Client: The target is a DUF4296 domain-containing protein from Pedobacter: MWVLAASLLMFGCKPGIPEHIIKPDKMEKIVYDMHIVDGYLSTIYIPDSAKRVAAAYYKGIYKKFNIDSVSYSRSLTYYNNNPDELEKIYKNISKKLDAQKLKMQKADSLSLQKPKAQETPAPK

The starting minibinder is: MSKKEKFLEVVEEEIKIVLKIVKLLKRFKKLEKELEESGGDPEIVSELIKVSQEINYLIAELKFRGFIFFQ

Modelled complex:
């Protein structure tokens, strides 16, 4: 399938965000969860197994956001044809990831510091 | 290194690839406009082909990683 050719087939889009397109703030949350699932499964499963398991996780994400695969696919096509809007979504996703990584690093550091607060060798 | 930190690095790589594709899609749209204004400048056609090939390569890399976002 030709991604660029498919991008020319807009399904009834109107000015602004069309009625049947998932709004940017909701799309951001959905796409973030999709990345988290794919990244997690890829570190645990062989690629063929990850693909099968991912399908079940995707259905869970659809249920979580009260959407379905058709509405998600239609929205992907819209945002792929509107790269300025897609860029905004992904910059926010990147910020969410950065915040999540920092939160994880802080939690790990606090766990390692649990025995003593004075781990500096200077005070004898 | 924790297992959770390792999978977040995978997620970060996927997001970086998508951001590269988005930048190329924006560049592709600008080049299309320039081509129309130039009346078919073959240098712009050559650049459009190179940008399209790079986009397709990055999409294939995402598919190999199991993340299907561009079809």
């Amino acid at each position: 399938m030709w991604v660029l050719a498919a991008s020319l087939l807009m399904f009834g889009c109107k000015p602004g965000i069309p009625e049947h397109i998932i709004k940017p703030d909701k799309m951001e949350k959905i796409v973030y969860d999709m990345h988290i699932v794919d990244g997690y499964l890829s570190t645990i499963y062989i690629p063929d197994s990850a693909k099968r398991v991912a399908a079940a996780y995707y259905k869970g994400i659809y249920k979580k956001f009260n959407i379905d695969s058709v509405s998600y696919s239609r929205s992907l096509t819209y945002y792929n044809n509107n790269p300025d809007e897609l860029e905004k979504i992904y910059k926010n996703i990147s910020k969410k990831l950065d915040a999540q990584k920092l939160k994880m690093q802080k939690a790990d550091s606090l766990s390692l510091q649990k025995p003593k607060a004075q781990e500096t060798p200077a005070p004898k | 290194m924790s297992k959770k930190e390792k999978f977040l690095e995978v997620v970060e790589e996927e997001i970086k690839i998508v951001l590269k594709i988005v930048k190329l899609l924006k560049r592709f749209k600008k080049l299309e406009k320039e081509l129309e204004e130039s009346g078919g400048d073959p240098e712009i056609v050559s650049e459009l082909i190179k940008v399209s090939q790079e986009i397709n390569y990055l999409i294939a890399e995402l598919k190999f990683r199991g993340f299907i976002f561009f079809q």

Consultant: All structures and binding effects here are computed predictions, not measurements.

Client: What do the binder mutations V10A and V22I do in the first step?

Consultant: The modelled interface improves, making this the reference, the best design so far. Both lie in helix 1. Ala10 still touches target Gly39, while Ile22 keeps target Leu86 and Glu87 and trades Pro83 for Tyr90. The larger side chain may fill that patch better, though neither mutation is isolated.

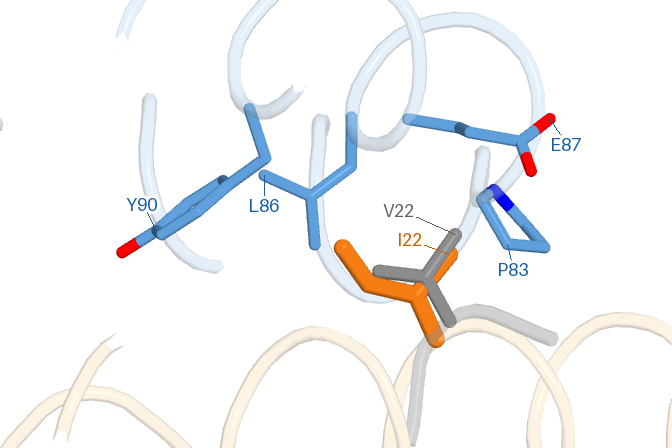
V22I, with the old side chain gray, the new one orange, and target Pro83, Leu86, Glu87 and Tyr90 blue. The close-ups each come from a single predicted structure, whose polar contacts are dashed; the text follows the consensus of the predictions, so the two can differ.

Client: What about L25Q and F67W?

Consultant: They are predicted to be harmful. Gln25 gives up leucine's packing against target Pro83. Loop residue Trp67 keeps phenylalanine's partners, but binder Phe69 loses its backbone hydrogen bond to target Asn80. Either loss could matter.

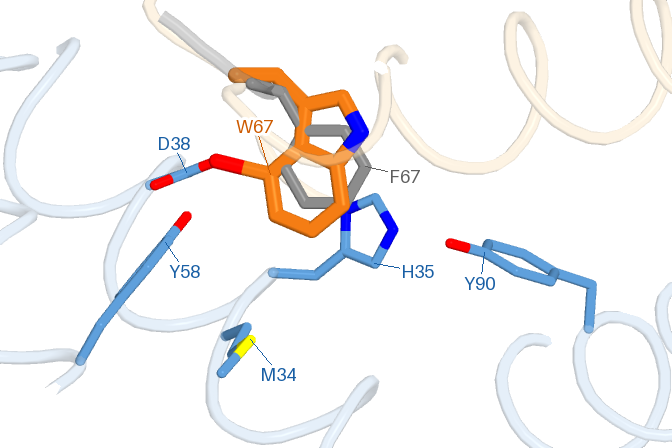
F67W beside target Met34, His35 and Asp38.

Client: And V18L, I22A and R65N?

Consultant: This is expected to be a much weaker binder. Ala22 no longer reaches target Tyr90, Leu18 still does, and position 65 remains without a lasting partner. Binder Phe67 also leaves target Met34 and His35. Reduced hydrophobic packing is a plausible cause.

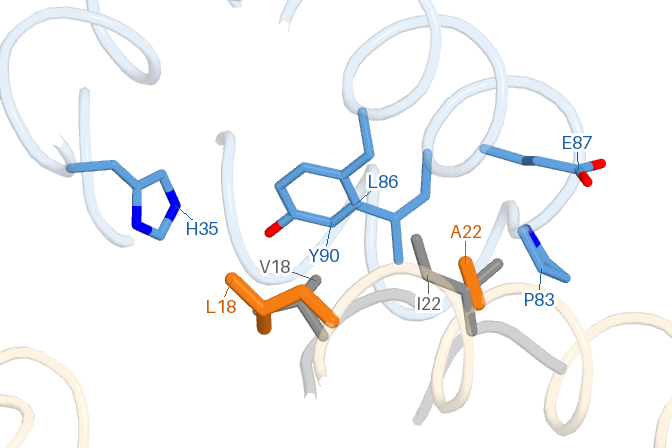
I22A and V18L with target Leu86, Glu87 and Tyr90.

Client: How do F67Y and Q71S fare?

Consultant: The modelled interface deteriorates. Tyr67 hydrogen-bonds to target His35 but loses Met34. Ser71 drops a faint contact with target Asn80, and binder Phe69 loses its backbone bond there. The new polar contact apparently cannot compensate.

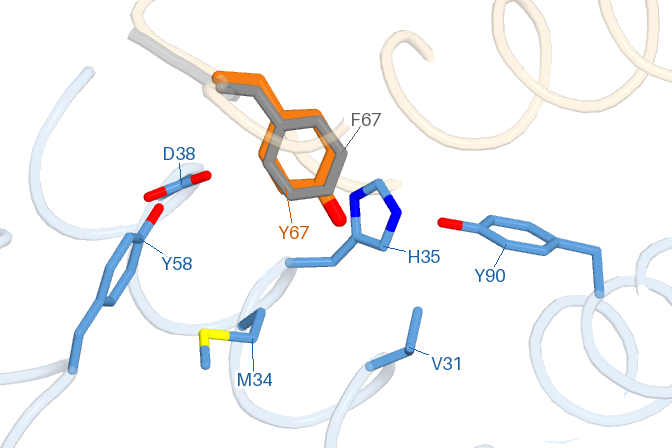
F67Y near target Met34, His35 and Asp38.

Client: What happens with E12Q, K26M and G66A?

Consultant: They are predicted to be harmless but bring no gain, so the reference stays. Gln12 replaces a salt bridge to target Lys101 with hydrogen bonds to it and Asp98. Met26 lies against target Asp84 and Glu87 without lysine's salt bridges, and Ala66 stops grazing target Asp38. A new bridge from binder Glu9 to target Lys101 may offset the losses.

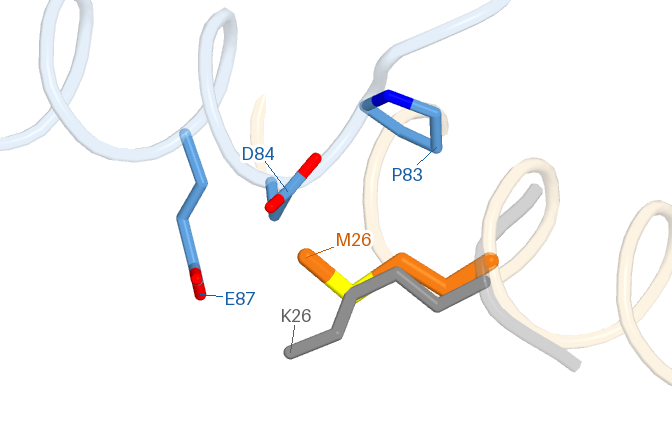
K26M with target Pro83, Asp84 and Glu87.

Client: And F7M alone?

Consultant: It is predicted to be helpful and joins the reference. In helix 1, Met7 keeps target Gly39 and Tyr40 but loses Ile36. A flexible chain may fit this surface better than a rigid ring, though the contacts don't explain the gain.

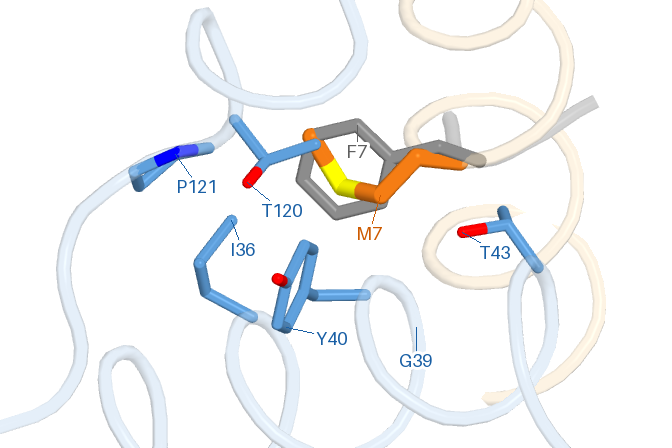
F7M beside target Ile36, Gly39 and Tyr40.

Client: What does F67S do?

Consultant: In this step it is predicted to be damaging. Serine hydrogen-bonds to target Asp38, where the ring used to pack. Binder Ile15 also loses target Tyr90 and Leu97, so the cost may lie partly beyond the loop.

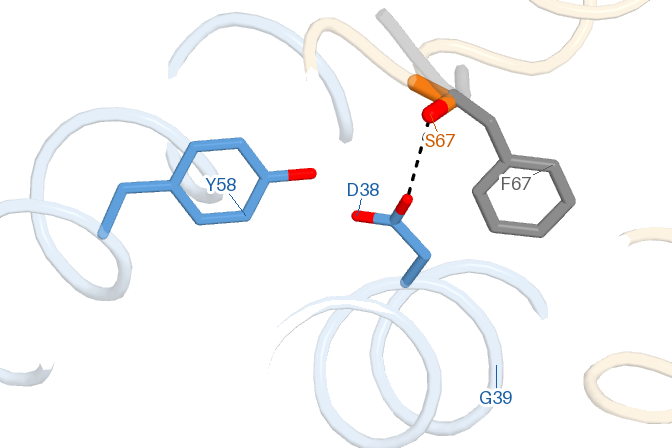
F67S with target Asp38, Gly39 and Tyr58.

Client: How about V18L by itself?

Consultant: A weaker binder is expected. Leucine touches target Tyr90 as valine does, but the binder shifts, and its Phe69 leaves target Val31, Leu76 and Leu86. The longer side chain seems difficult to accommodate.

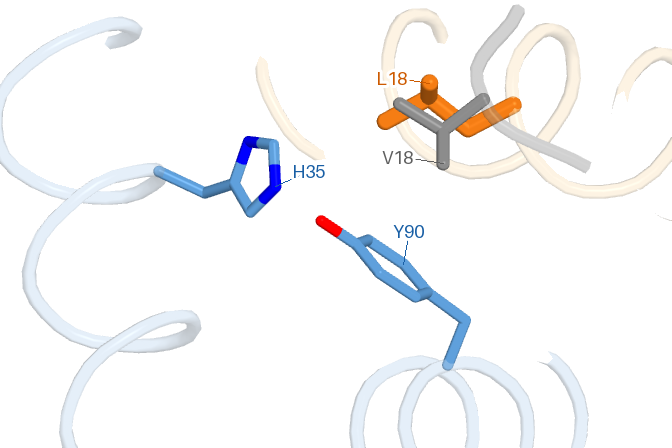
V18L near target His35 and Tyr90.

Client: And K26W?

Consultant: That mutation is predicted to be harmful. Tryptophan rests on target Pro83 and Asp84 and hydrogen-bonds to Glu87, but lysine's salt bridges to both acids disappear. This acidic patch probably suits a positive charge better than a bulky ring.

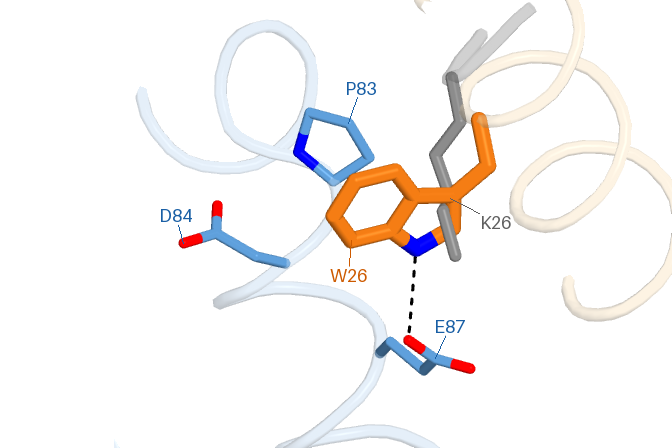
K26W beside target Pro83, Asp84 and Glu87.

Client: What comes of I15L, V18E and F69Y?

Consultant: The modelled interface deteriorates, and the binder shifts. Leu15 loses target Leu97. Glu18 hydrogen-bonds to target His35, while binder Glu14 stops doing so. Tyr69 abandons the target's Val31, Leu76, Leu86 and Tyr90 for Met34, His35, Asp38 and Tyr72. Adding polar groups may disturb hydrophobic packing, but no single mutation can be blamed.

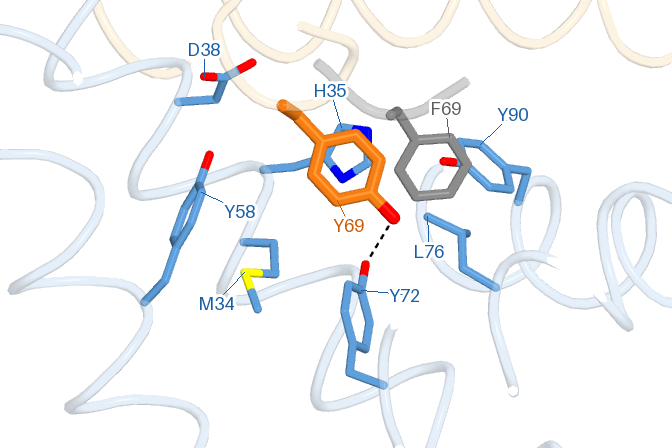
F69Y, with the old binder overlaid on the new pose, near target Met34, His35, Asp38 and Tyr72.

Client: What about F69I?

Consultant: It is predicted to be tolerated, with no real change, so the reference keeps Phe69. Isoleucine holds target Leu76 and Tyr90, loses Val31 and Leu86, and gains a backbone bond to Asn80. In this pose, another sizeable hydrophobic residue can apparently replace the ring.

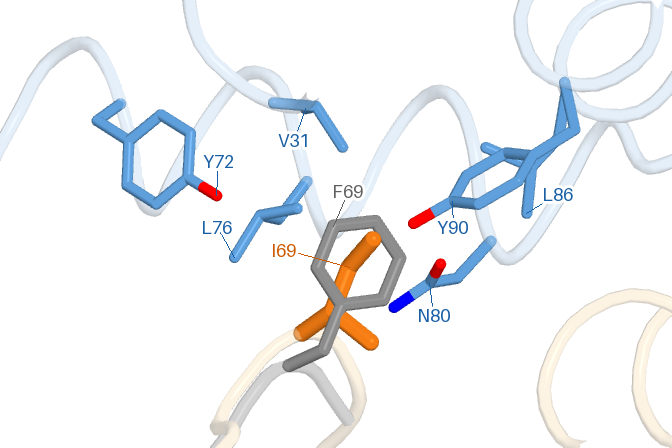
F69I among target Leu76, Asn80 and Tyr90.

Client: And E12D, R65N and F67S?

Consultant: Together they are predicted to be advantageous, and all enter the reference. Asp12 keeps the salt bridge to target Lys101. The pose shifts, and Asn65 hydrogen-bonds to target Asp38 and Tyr58, whereas arginine had no stable partner. Ser67 only brushes target Leu76, while binder Phe64 gains target Asp38 and Ala50. Since F67S alone is predicted to hurt, and Asn65 found no partner earlier, the benefit probably depends on the combination repositioning the loop.

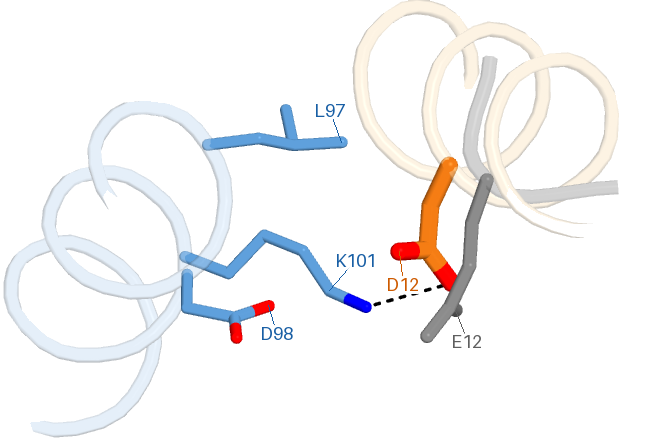
E12D with target Leu97, Asp98 and Lys101.

Client: How do E43D, I68Y and F69A fare?

Consultant: The result is expected to be a weaker binder. Position 43, in helix 2, stays off the interface. Tyr68 gains backbone bonds to target Asp38 and Tyr58 but loses Met34 and Tyr72. Ala69 loses target Val31, Asp38 and Asn80. The loop's new hydrogen bonds seem not to repay its lost packing.

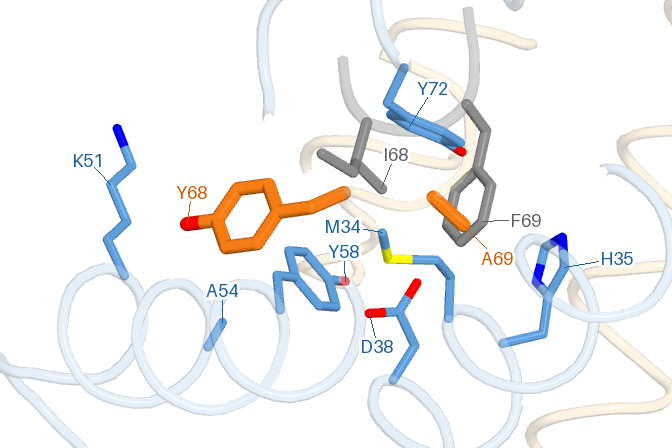
F69A and I68Y near target Met34, His35, Asp38, Tyr58 and Tyr72.

Client: What about D12K, E14N and F64E?

Consultant: This step is predicted to be damaging. Lys12 switches the salt bridge from target Lys101 to Asp98. Asn14 loses the hydrogen bond to target His35, and Glu64 forfeits the ring's packing on target Asp38, Pro47, Ala50 and Lys51. Those losses may outweigh any relief of repulsion near the target's acids.

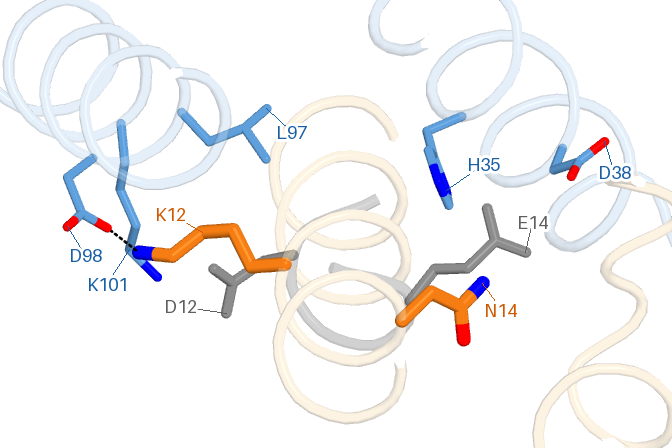
D12K and E14N with target His35, Asp38, Asp98 and Lys101.

Client: And F69A on its own?

Consultant: The modelled interface deteriorates sharply. Phe69 lies against target Val31, Met34, His35 and Asp38, with a backbone bond to Asn80, whereas alanine merely grazes Tyr72. Binder Glu14 and Phe64 lose packing too, suggesting that bulk here anchors the surrounding interface.

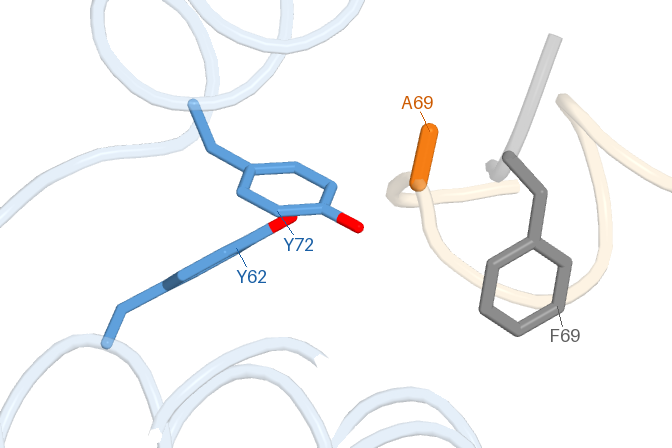
F69A, with the old binder overlaid on the new pose, near target Tyr62 and Tyr72.

Client: What do M7Q, D12E and L25W do?

Consultant: They are predicted to be very harmful. Polar Gln7 loses target Ile36 and Gly39. Glu12 keeps its salt bridge but stops packing against target Leu97 and Lys101. Trp25 retains target Pro83 and bonds to Asn80's backbone, while binder Asn65 loses its bond to target Asp38. The damage may have several sources.

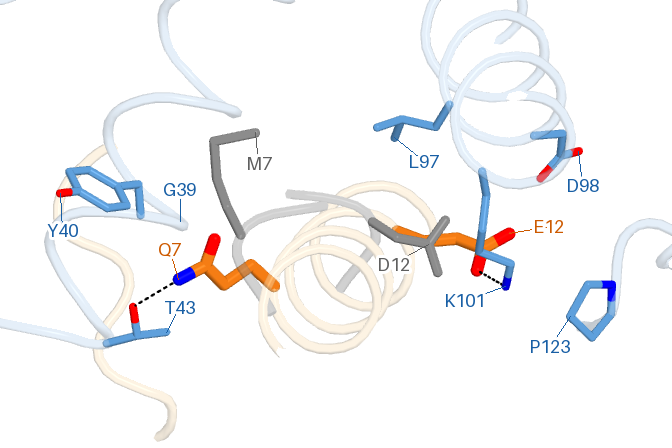
M7Q and D12E with target Gly39, Tyr40, Asp98 and Lys101.

Client: Which design is best overall?

Consultant: The reference from step twelve, carrying F7M, V10A, E12D, V22I, R65N and F67S, is expected to be a far stronger binder than the start: MSKKEKMLEAVDEEIKIVLKIIKLLKRFKKLEKELEESGGDPEIVSELIKVSQEINYLIAELKFNGSIFFQ

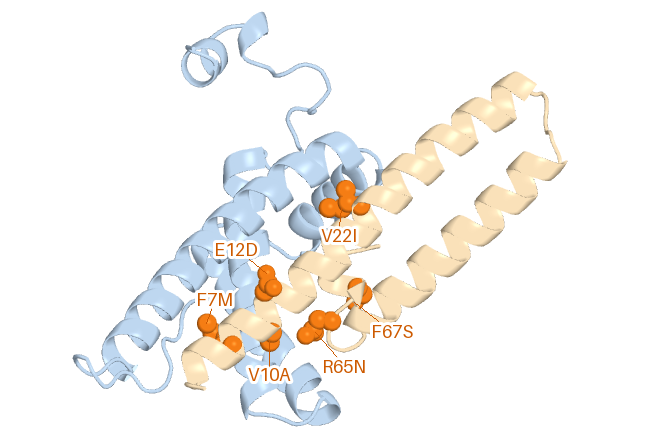
The final complex, with the target pale blue, the binder pale orange and the mutated side chains as orange spheres.

Client: What does this target want from a binder?

Consultant: The predictions favor a hydrophobic face on helix 1: Met7 against target Gly39 and Tyr40, and Ile15, compact Val18 and Ile22 around target Tyr90. Polar partners flank it, with Asp12 meeting target Lys101, Glu14 meeting target His35, and Lys26 meeting target Asp84 and Glu87, although a combination with uncharged Gln12 and Met26 appears tolerated.

In the binder's loop, they favor a large hydrophobic residue at 69, packing from Phe64 and Ile68, and hydrogen bonds from Asn65, with Ser67 favored only alongside Asp12 and Asn65. They argue directly against Leu18, Trp26 and Ala69 in the binder and, less certainly because other mutations accompany them, against Gln7, Asn14, Ala22 and Glu64.